An antibody Fv against a Microgenomates DUF4258 protein

We start with an antibody Fv that sits against its target, a DUF4258 domain-containing protein from the Microgenomates group, using all three VH loops and the first loop of VL. The structures and binding effects here are all computed, not measured, and may be mistaken.

The target sequence: MKKIVYTKHAEGKLERLRRVGSKVSKNLVAETVFEPENIDFEIDYPKIIASRPLDKLHILRVVFRYEDDKIIIVTLYPARKGRYYESKKN

The starting design: VH: QVQLVQSGAEVKKPGASVKVSCKASGYTFTEYAIHWVRQAPGQGLEWMGYISSSGAYTKYHQNFKDRVTMTRDTSISTAYMELSRLRSDDTAVYYCARVAMRLPFGKAFGYWGQGTTVTVSS VL: DIVMSQSPSSLSASVGDRVTITCKSSQSISDSYNNINFLAWYQQKPGKSPKLLIYWASTLESGVPDRFSGSGSGTDFTLTISSLQPEDFATYYCQQSYNGYTFGQGTKLEIK

Modelled complex:
């Protein structure tokens, strides 16, 4: 089982988002990494960007990389739905 | 040891609904999604959808989105799939499934319930 | 949906034979940047749930005998059983996870 580890930067991003009332949590970050609506392997290679809905208007984007048996959360941020990909039905 | 134990067989009439349960044990229930896959008699496997690990998000295959509801109850480690407006071609074995390991990509279902036979008489 | 086509639909073989089953996707299910093939193989016996054999096209799931192997990339994938055993008579399914989840129609492997 791969363990999620947060960089100091990513922990700081979580705290700042909490202070402004965002719904972002470590559970949602993990859910985004393991159950993404969209995943991009190219734009920030070798880092990976996973995205999923955050609220009615926003997605959460999580930037991560693999290291040994760990998933390292490098950074995360909310963005407007539609900015990076269109939500598609399967 | 991971186990997914499903509710028993159901016989339904066209137009009715069925709700299948899937009780999980042997792992941290809230860390994994539960997927649902069905198999009509003599046919292949058809992915229906999933409910996310938190339960906050569901995604349904287009063929089912108007008739299926997936839920979970973390207090009893149980997921549910309810299919409404049943028709004879919904006769199938319904499986719950969990990924083998937490991967962001290349997902594969390593753990399956024993299946629940739903028969819709027409 | 990405369509997954298996070949053959059925075959008969004897214990000890080498068996090859193919799976073709309607579009590429590979990511060349990370060298990942979004393909899995399952075995299913009558009355039983599916059993995962292979993920990422070629990686054996834990506990799966090494007579099973997988290969391929892009749109063309192969499952090989190098020396067929009595317990290998089953139906085999491929499954993509590149965009959504779709299974092949299955390949039934019967004893000759």
């Amino acid at each position: 089982m791969k363990k999620i580890v947060y960089t100091k930067h990513a922990e700081g991003k979580l705290e700042r988002l909490r202070r402004v009332g965002s719904k972002v949590s470590k559970n949602l970050v993990a859910e985004t990494v393991f159950e993404p609506e969209n995943i991009d392997f190219e734009i920030d290679y070798p880092k990976i960007i996973a995205s999923r809905p955050l609220d009615k208007l926003h997605i959460l984007r999580v930037v991560f990389r693999y290291e040994d048996d760990k998933i390292i959360i490098v950074t995360l941020y909310p963005a407007r739905k539609g900015r990076y990909y269109e939500s598609k039905k399967n | 040891q991971v186990q997914l134990v499903q509710s028993g067989a159901e016989v339904k009439k066209p137009g009715a609904s069925v709700k299948v349960s899937c009780k999980a044990s042997g792992y941290t229930f809230t860390e994994y999604a539960i997927h649902w896959v069905r198999q009509a008699p003599g046919q292949g496997l058809e992915w229906m959808g999933y409910i996310s690990s938190s339960g906050a998000y569901t995604k349904y295959h287009q063929n089912f989105k108007d008739r299926v509801t997936m839920t979970r109850d973390t207090s009893i480690s149980t997921a549910y799939m309810e299919l409404s407006r049943l028709r004879s071609d919904d006769t199938a074995v319904y499986y719950c499934a969990r990924v083998a390991m937490r991967l962001p990509f290349g997902k594969a279902f390593g753990y399956w319930g024993q299946g629940t036979t739903v028969t819709v008489s027409s | 949906d990405i369509v997954m086509s298996q070949s053959p639909s059925s075959l008969s073989a004897s214990v000890g034979d080498r068996v090859t089953i193919t799976c073709k996707s309607s579009q590429s299910i590979s990511d060349s940047y990370n060298n990942i093939n979004f393909l899995a193989w399952y075995q299913q016996k009558p009355g039983k749930s599916p059993k995962l054999l292979i993920y990422w096209a070629s990686t054996l799931e834990s506990g799966v005998p090494d007579r099973f192997s997988g290969s391929g990339s892009g749109t063309d994938f192969t499952l090989t059983i190098s020396s067929l055993q009595p317990e290998d008579f089953a139906t085999y399914y491929c499954q993509q996870s590149y965009n959504g989840y779709t299974f092949g129609q299955g390949t039934k492997l019967e004893i000759k």

Numbering runs sequentially along each chain. Binder residues always carry VH or VL, and residues without that label belong to the target.

One part of the interface is polar. In CDR-H2, VH Ser52, VH Ser53 and VH Ser54 hydrogen-bond to the target's helical Glu31, while VH Ser53 and the backbone of VH Ala33 hold Glu35. Nearby, VH Tyr57 bonds to Glu37. The other part is largely hydrophobic. In CDR-H3, VH Pro104 and VH Phe105 lie against a patch that includes Phe41, Ile48, Phe64 and Tyr66, and CDR-L1 gathers around Phe41 and Tyr45. Each round mutates the best design so far, which we call the template.

1. We put isoleucine in place of VH Phe105 and glutamate in place of VL Asp31, and the variant is expected to bind about as well as the template. The phenylalanine rests on Phe41, Ile48 and Tyr66; isoleucine keeps both aromatic partners but lets go of Ile48. Glutamate touches Phe41 just as aspartate does. Elsewhere, the backbone bond from VH Ala33 to Glu35 drops out. A smaller hydrophobic side chain seems tolerable here, but we keep neither mutation.

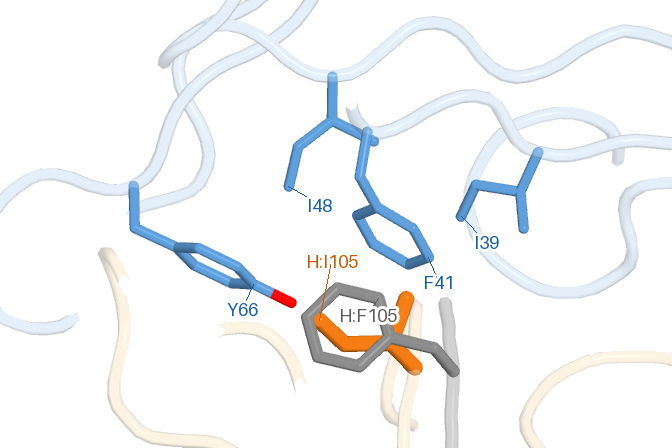
Isoleucine (orange) in place of VH Phe105 (gray), with target Phe41, Ile48 and Tyr66 in blue. Dashes in these pictures mark polar contacts in a single prediction; the description keeps to bonds found in a majority of the models.

2. With glutamine in place of VH Tyr57 and tyrosine in place of VH Lys107, we expect a weaker binder. In the template, VH Tyr57 bonds to Glu37 and leans on Arg52 and Pro53, while the CDR-H3 lysine bonds to the backbone of Phe34. The variant cannot be placed reliably, so its contacts are unknown. Losing either the ring or the amine could be responsible.

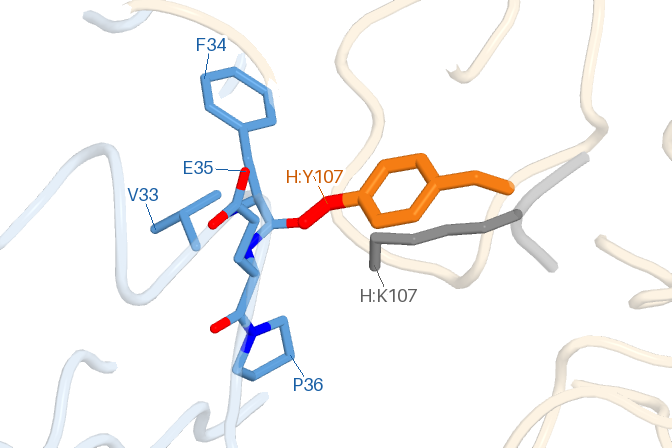
Tyrosine in place of VH Lys107, beside target Val33, Phe34, Glu35 and Pro36.

3. Arginine in place of VH Ser53, with histidine in place of VL Gly100, is expected to make a weaker binder. The serine bonds to Glu31 and Glu35 through both backbone and side chain; the glycine, in CDR-L3, has no lasting contact. Arginine's charge might appear to suit those glutamates, but no dependable arrangement emerges. Perhaps it is too bulky for such close hydrogen bonding, though the histidine may contribute.

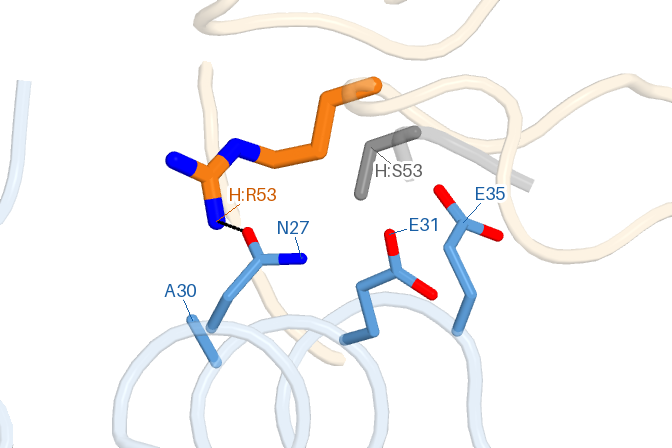
Arginine in place of VH Ser53, with target Asn27, Ala30, Glu31 and Glu35.

4. This round pairs glutamine in place of VH Tyr57 with glutamate in place of VH Pro104, and the prediction is a weaker binder. The proline nestles against Val33, Phe64 and Tyr66, where burying a charge would probably be costly. We also give up the ring that rests on Arg52 and Pro53. The variant's position is uncertain, and we cannot separate the two effects.

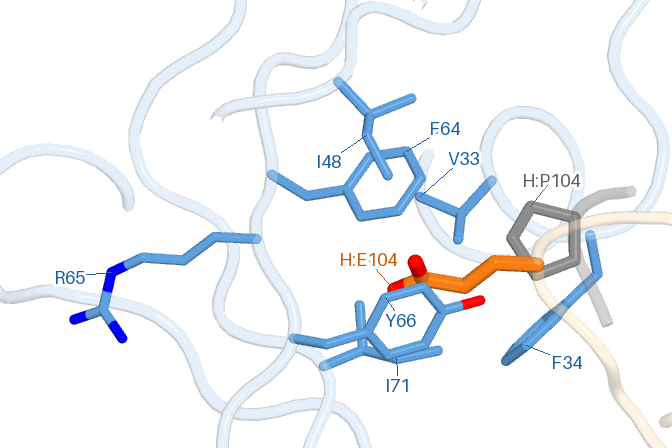
Glutamate in place of VH Pro104, overlaid on the template's pose near target Val33, Phe64 and Tyr66.

5. Asparagine in place of VH Ser54, on its own, is expected to give a weaker binder. The serine grips Glu31 with its backbone and its hydroxyl. Asparagine can donate hydrogen bonds too, yet the variant finds no convincing fit. That suggests polarity is not enough, and that serine's short reach matters.

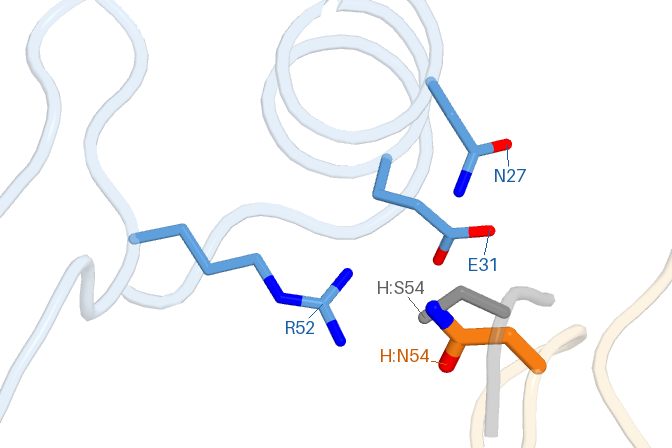
Asparagine in place of VH Ser54, near target Asn27, Glu31 and Arg52.

6. Next come histidine in place of VH Ala33 and leucine in place of VH Arg102, and a weaker binder is expected. The CDR-H1 alanine sits against Glu35 and bonds to it through the backbone, while the arginine lies along Met1 and Phe34. We have no trustworthy structure for the variant. Histidine may crowd Glu35, or leucine may lack the arginine's reach.

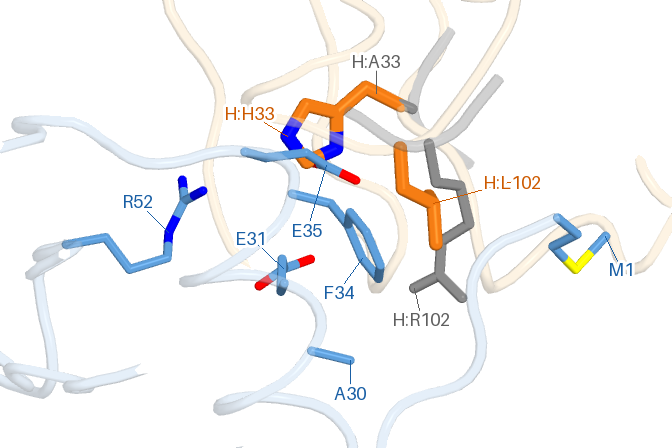
Leucine in place of VH Arg102 and histidine in place of VH Ala33, overlaid on the template's pose with target Met1, Phe34 and Glu35.

7. With valine in place of VL Tyr33, expected binding is essentially unchanged. This CDR-L1 tyrosine touches Glu42 and Tyr45 in a target loop, and valine retains only Tyr45. The contact with Glu42 therefore seems to be worth little. The starting design remains our template.

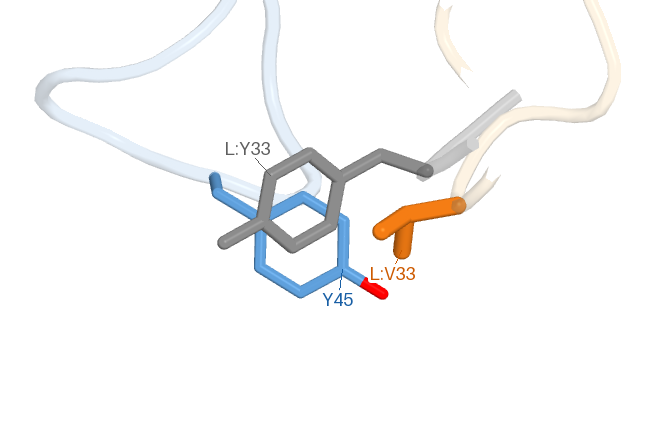
Valine in place of VL Tyr33 beside target Tyr45, with the old binder overlaid on the new pose.

8. Phenylalanine in place of VH Tyr50 and lysine in place of VH Tyr57 are expected to yield a weaker binder. VH Tyr50 only grazes Glu35 and Arg52, whereas VH Tyr57 engages Glu37, Arg52 and Pro53. Lysine could in principle pair with Glu37, but it sacrifices the ring and may bring positive charge near Arg52. With two mutations and no reliable placement, that remains a guess.

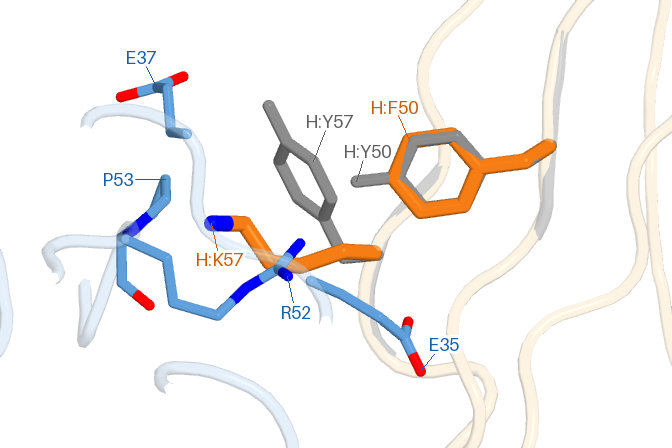
Lysine in place of VH Tyr57 and phenylalanine in place of VH Tyr50, overlaid on the template's pose with target Glu35, Glu37, Arg52 and Pro53.

9. We put asparagine in place of VH Leu103 and isoleucine in place of VL Ser32, and the result is expected to be a stronger binder. The CDR-H3 leucine just brushes Phe34, and asparagine brushes both Phe34 and Tyr66. Neither residue at VL position 32 makes a steady contact. These contacts do not explain the gain. Both mutations enter the template.

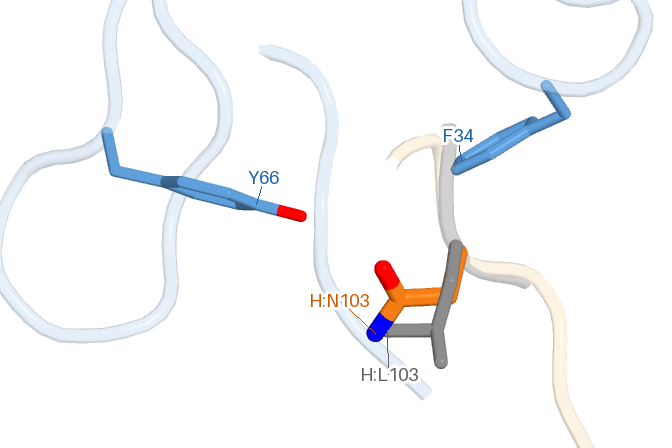
Asparagine in place of VH Leu103, with target Phe34 and Tyr66.

10. For leucine in place of VH Lys107 and phenylalanine in place of VL Asn34, the expectation is a much weaker binder. Leucine's side chain cannot reproduce the lysine's hydrogen bond to the Phe34 backbone, and the asparagine has only a glancing contact with Phe41. Where the variant sits is unclear. Round 2 also removes this lysine, which makes it a suspect, although neither round isolates it.

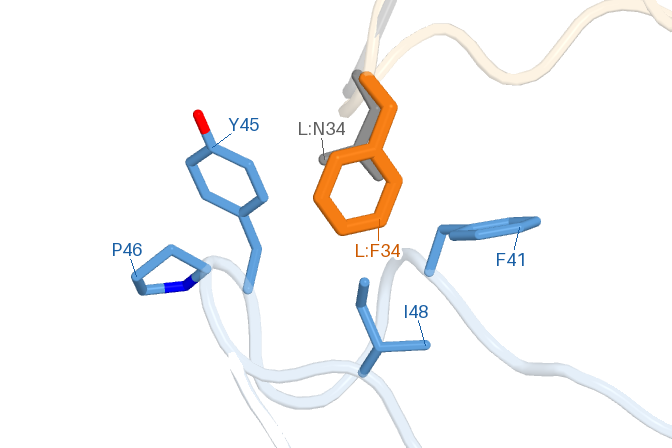
Phenylalanine in place of VL Asn34, overlaid on the template's pose near target Phe41, Tyr45, Pro46 and Ile48.

11. Tryptophan in place of VH Tyr50, with glutamate in place of VL Asp31, is expected to make a comparable binder. The larger ring turns a faint touch on Glu35 into real packing, and glutamate stays against Phe41, as in round 1. The extra packing brings no evident benefit, and the template stands.

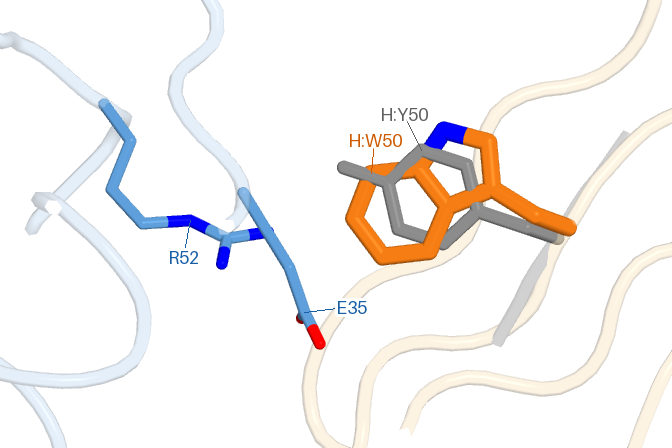
Tryptophan in place of VH Tyr50, near target Glu35 and Arg52.

12. Valine in place of VL Asp31 is expected to give a stronger binder. Both residues rest on Phe41, but nearby VL Tyr33 now trades Glu42 for Pro46, Ile48 and Tyr66. A nonpolar side chain plausibly suits the Phe41 ring better than a carboxylate does, which would also fit the lack of change in both rounds with glutamate here. The valine joins the template.

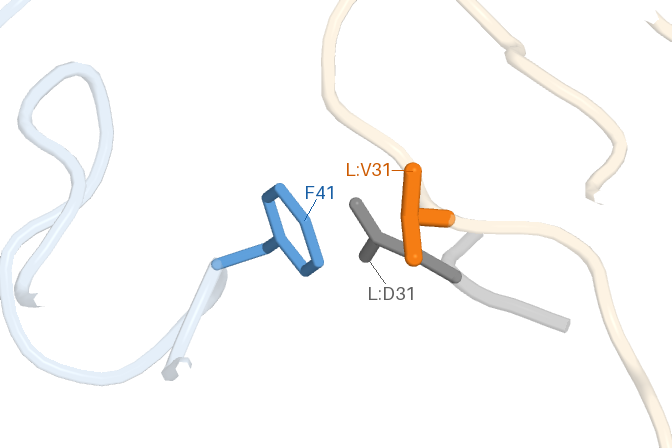
Valine in place of VL Asp31, beside target Phe41.

13. Now we combine tryptophan in place of VH Tyr50 with tyrosine in place of VL Phe38, and we expect a much weaker binder. Tryptophan again presses on Glu35. VL Phe38 sits firmly against Phe41, but its replacement scarcely reaches it, although VL Tyr33 gains a bond to the Pro46 backbone. Since tryptophan is tolerated in round 11, the added hydroxyl looks the likelier cause, but it is not tested alone.

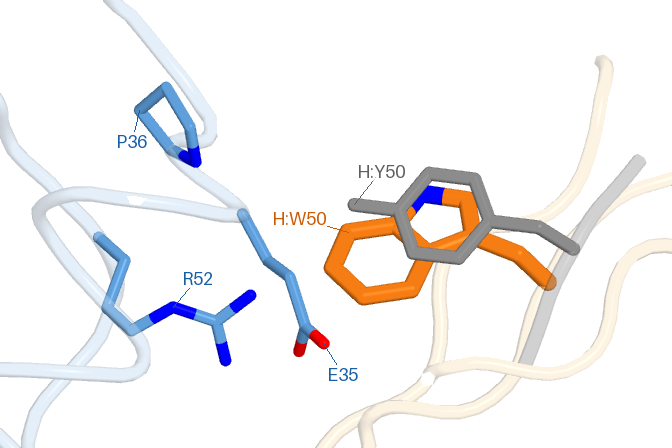
Tryptophan in place of VH Tyr50, with target Glu35, Pro36 and Arg52.

14. With lysine in place of VH Tyr32 and arginine in place of VH Lys107, the design is expected to be a far weaker binder. The CDR-H1 tyrosine skims Met1 and Glu35, and its replacement skims only Glu35. Arginine loses the bond to the Phe34 backbone and merely brushes Pro36 and Ile39. VH Ser52 also releases Glu31 and VH Phe105 leaves Ile48, while VH Lys59 gains a salt bridge to Glu37 and VH Pro104 meets Val33. Positive charge alone may not suffice at VH position 107, though either mutation could contribute.

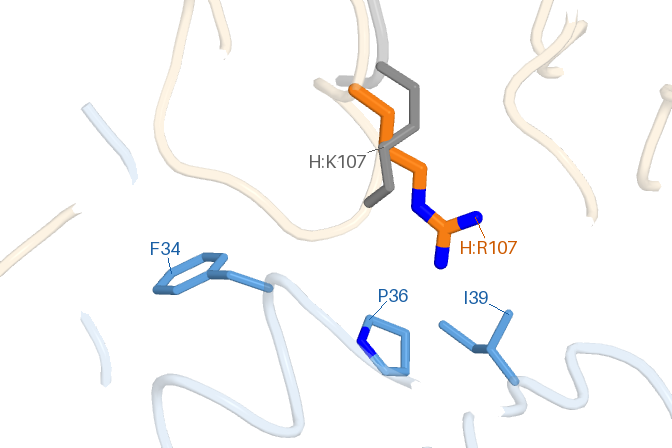
Arginine in place of VH Lys107, near target Phe34, Pro36 and Ile39.

15. Asparagine in place of VH Tyr50 and glycine in place of VH Ser53 give what is expected to be a weaker binder. VH position 50 stays in marginal contact with Glu35. Glycine, however, loses the serine's bonds to Glu31 and Glu35, and the bond from VH Ala33 to Glu35 goes too. VL Tyr33 swaps its Tyr66 contact for a bond to the Pro46 backbone. The thinner network around the glutamates is the likeliest explanation.

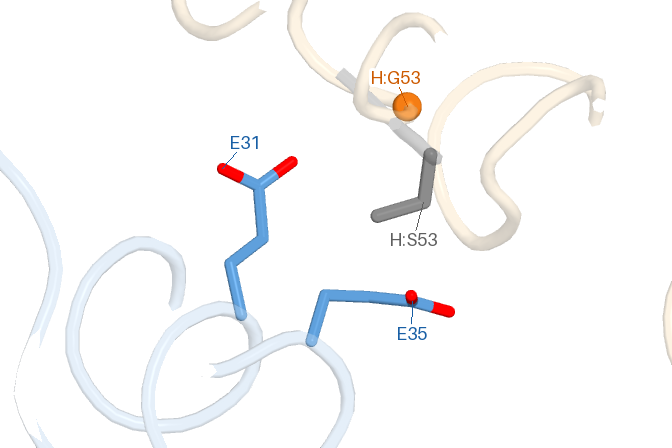
Glycine in place of VH Ser53, with target Glu31 and Glu35.

16. When we put aspartate in place of VH Ser52, a weaker binder is expected. The serine hydrogen-bonds to Glu31. Aspartate lies against Arg52 and forms a salt bridge with it, but also sets a negative charge close to Glu31 and Glu35. The repulsion and the lost bond apparently outweigh the new pairing.

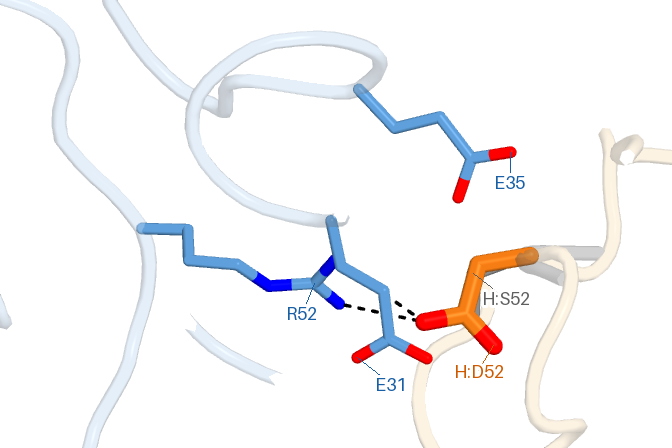
Aspartate in place of VH Ser52, among target Glu31, Glu35 and Arg52.

17. Serine in place of VH Ala56, with tyrosine in place of VL Asn34, is expected to make a stronger binder. Neither old residue holds a steady contact in the template. The new serine bonds to Glu31, while the tyrosine lies against Tyr45 and Ile48 and bonds to the Pro46 backbone. Their neighbors adjust: VH Ser52 releases Glu31, VL Tyr33 cedes Pro46 and Ile48, and VH Ala33 settles against Glu35. Either mutation could supply the gain, and both go into the template.

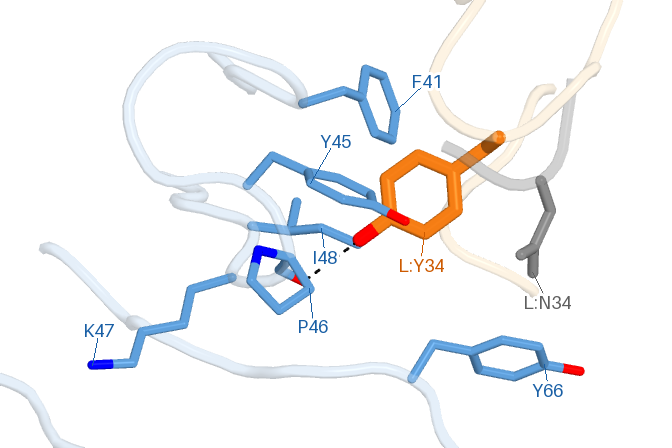
Tyrosine in place of VL Asn34, with target Phe41, Tyr45, Pro46 and Ile48.

18. With asparagine in place of VH Ser53 and leucine in place of VH Lys107, we expect a much weaker binder. Asparagine bonds to Glu31 and Arg52 but only rests against Glu35, and leucine offers no lasting contact to replace the bond to Phe34. The binder shifts, and VH Ser54 and VH Ser56 both lose Glu31. New bonds from VH Tyr50 to the Pro36 backbone and from VL Tyr34 to the Tyr66 backbone do not appear to compensate. The template stays.

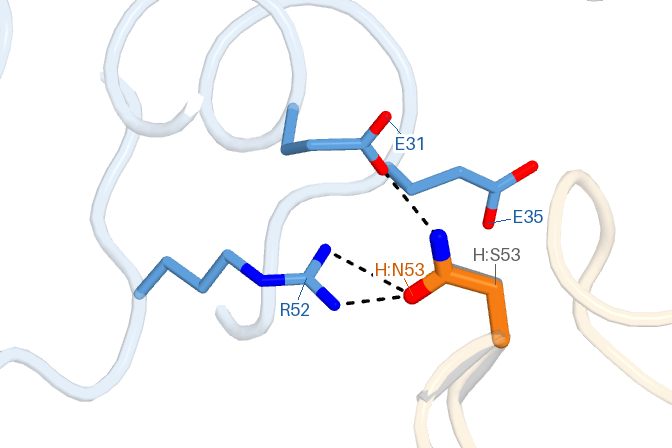
Asparagine in place of VH Ser53 near target Glu31, Glu35 and Arg52, with the old binder overlaid on the new pose.

The best design is the template from round 17, carrying VH Ser56, VH Asn103, VL Val31, VL Ile32 and VL Tyr34. It is expected to be a much stronger binder than the starting design, and its interface is predicted with moderate confidence.

Its sequence: VH: QVQLVQSGAEVKKPGASVKVSCKASGYTFTEYAIHWVRQAPGQGLEWMGYISSSGSYTKYHQNFKDRVTMTRDTSISTAYMELSRLRSDDTAVYYCARVAMRNPFGKAFGYWGQGTTVTVSS VL: DIVMSQSPSSLSASVGDRVTITCKSSQSISVIYYNINFLAWYQQKPGKSPKLLIYWASTLESGVPDRFSGSGSGTDFTLTISSLQPEDFATYYCQQSYNGYTFGQGTKLEIK

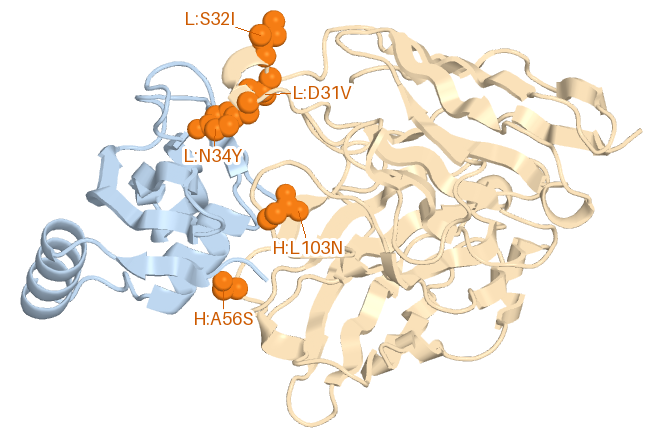
The whole final complex, with the target pale blue, the binder pale orange and the side chains that differ from the start as orange spheres.

So what does this target want? Around Glu31 and Glu35, the predictions favor small, neutral hydrogen-bond donors: serines at VH positions 53, 54 and 56, supported by the backbone of VH Ala33. They also favor keeping VH Tyr57 against Glu37, Arg52 and Pro53, and VH Lys107 on the Phe34 backbone, although those two are changed only in paired mutations.

On the hydrophobic patch, they favor nonpolar side chains: VH Pro104, a hydrophobic residue at VH position 105, and VL Val31 and VL Phe38 against Phe41. Tyrosine at VL position 34 extends that surface to Tyr45 and Ile48 while bonding to the Pro46 backbone.

The predictions argue against an acid at VH position 52 and against exchanging the serines at VH positions 53 and 54. More tentatively, they disfavor a charge at VH position 104, a hydroxyl at VL position 38, and replacing VH Lys107, even with arginine.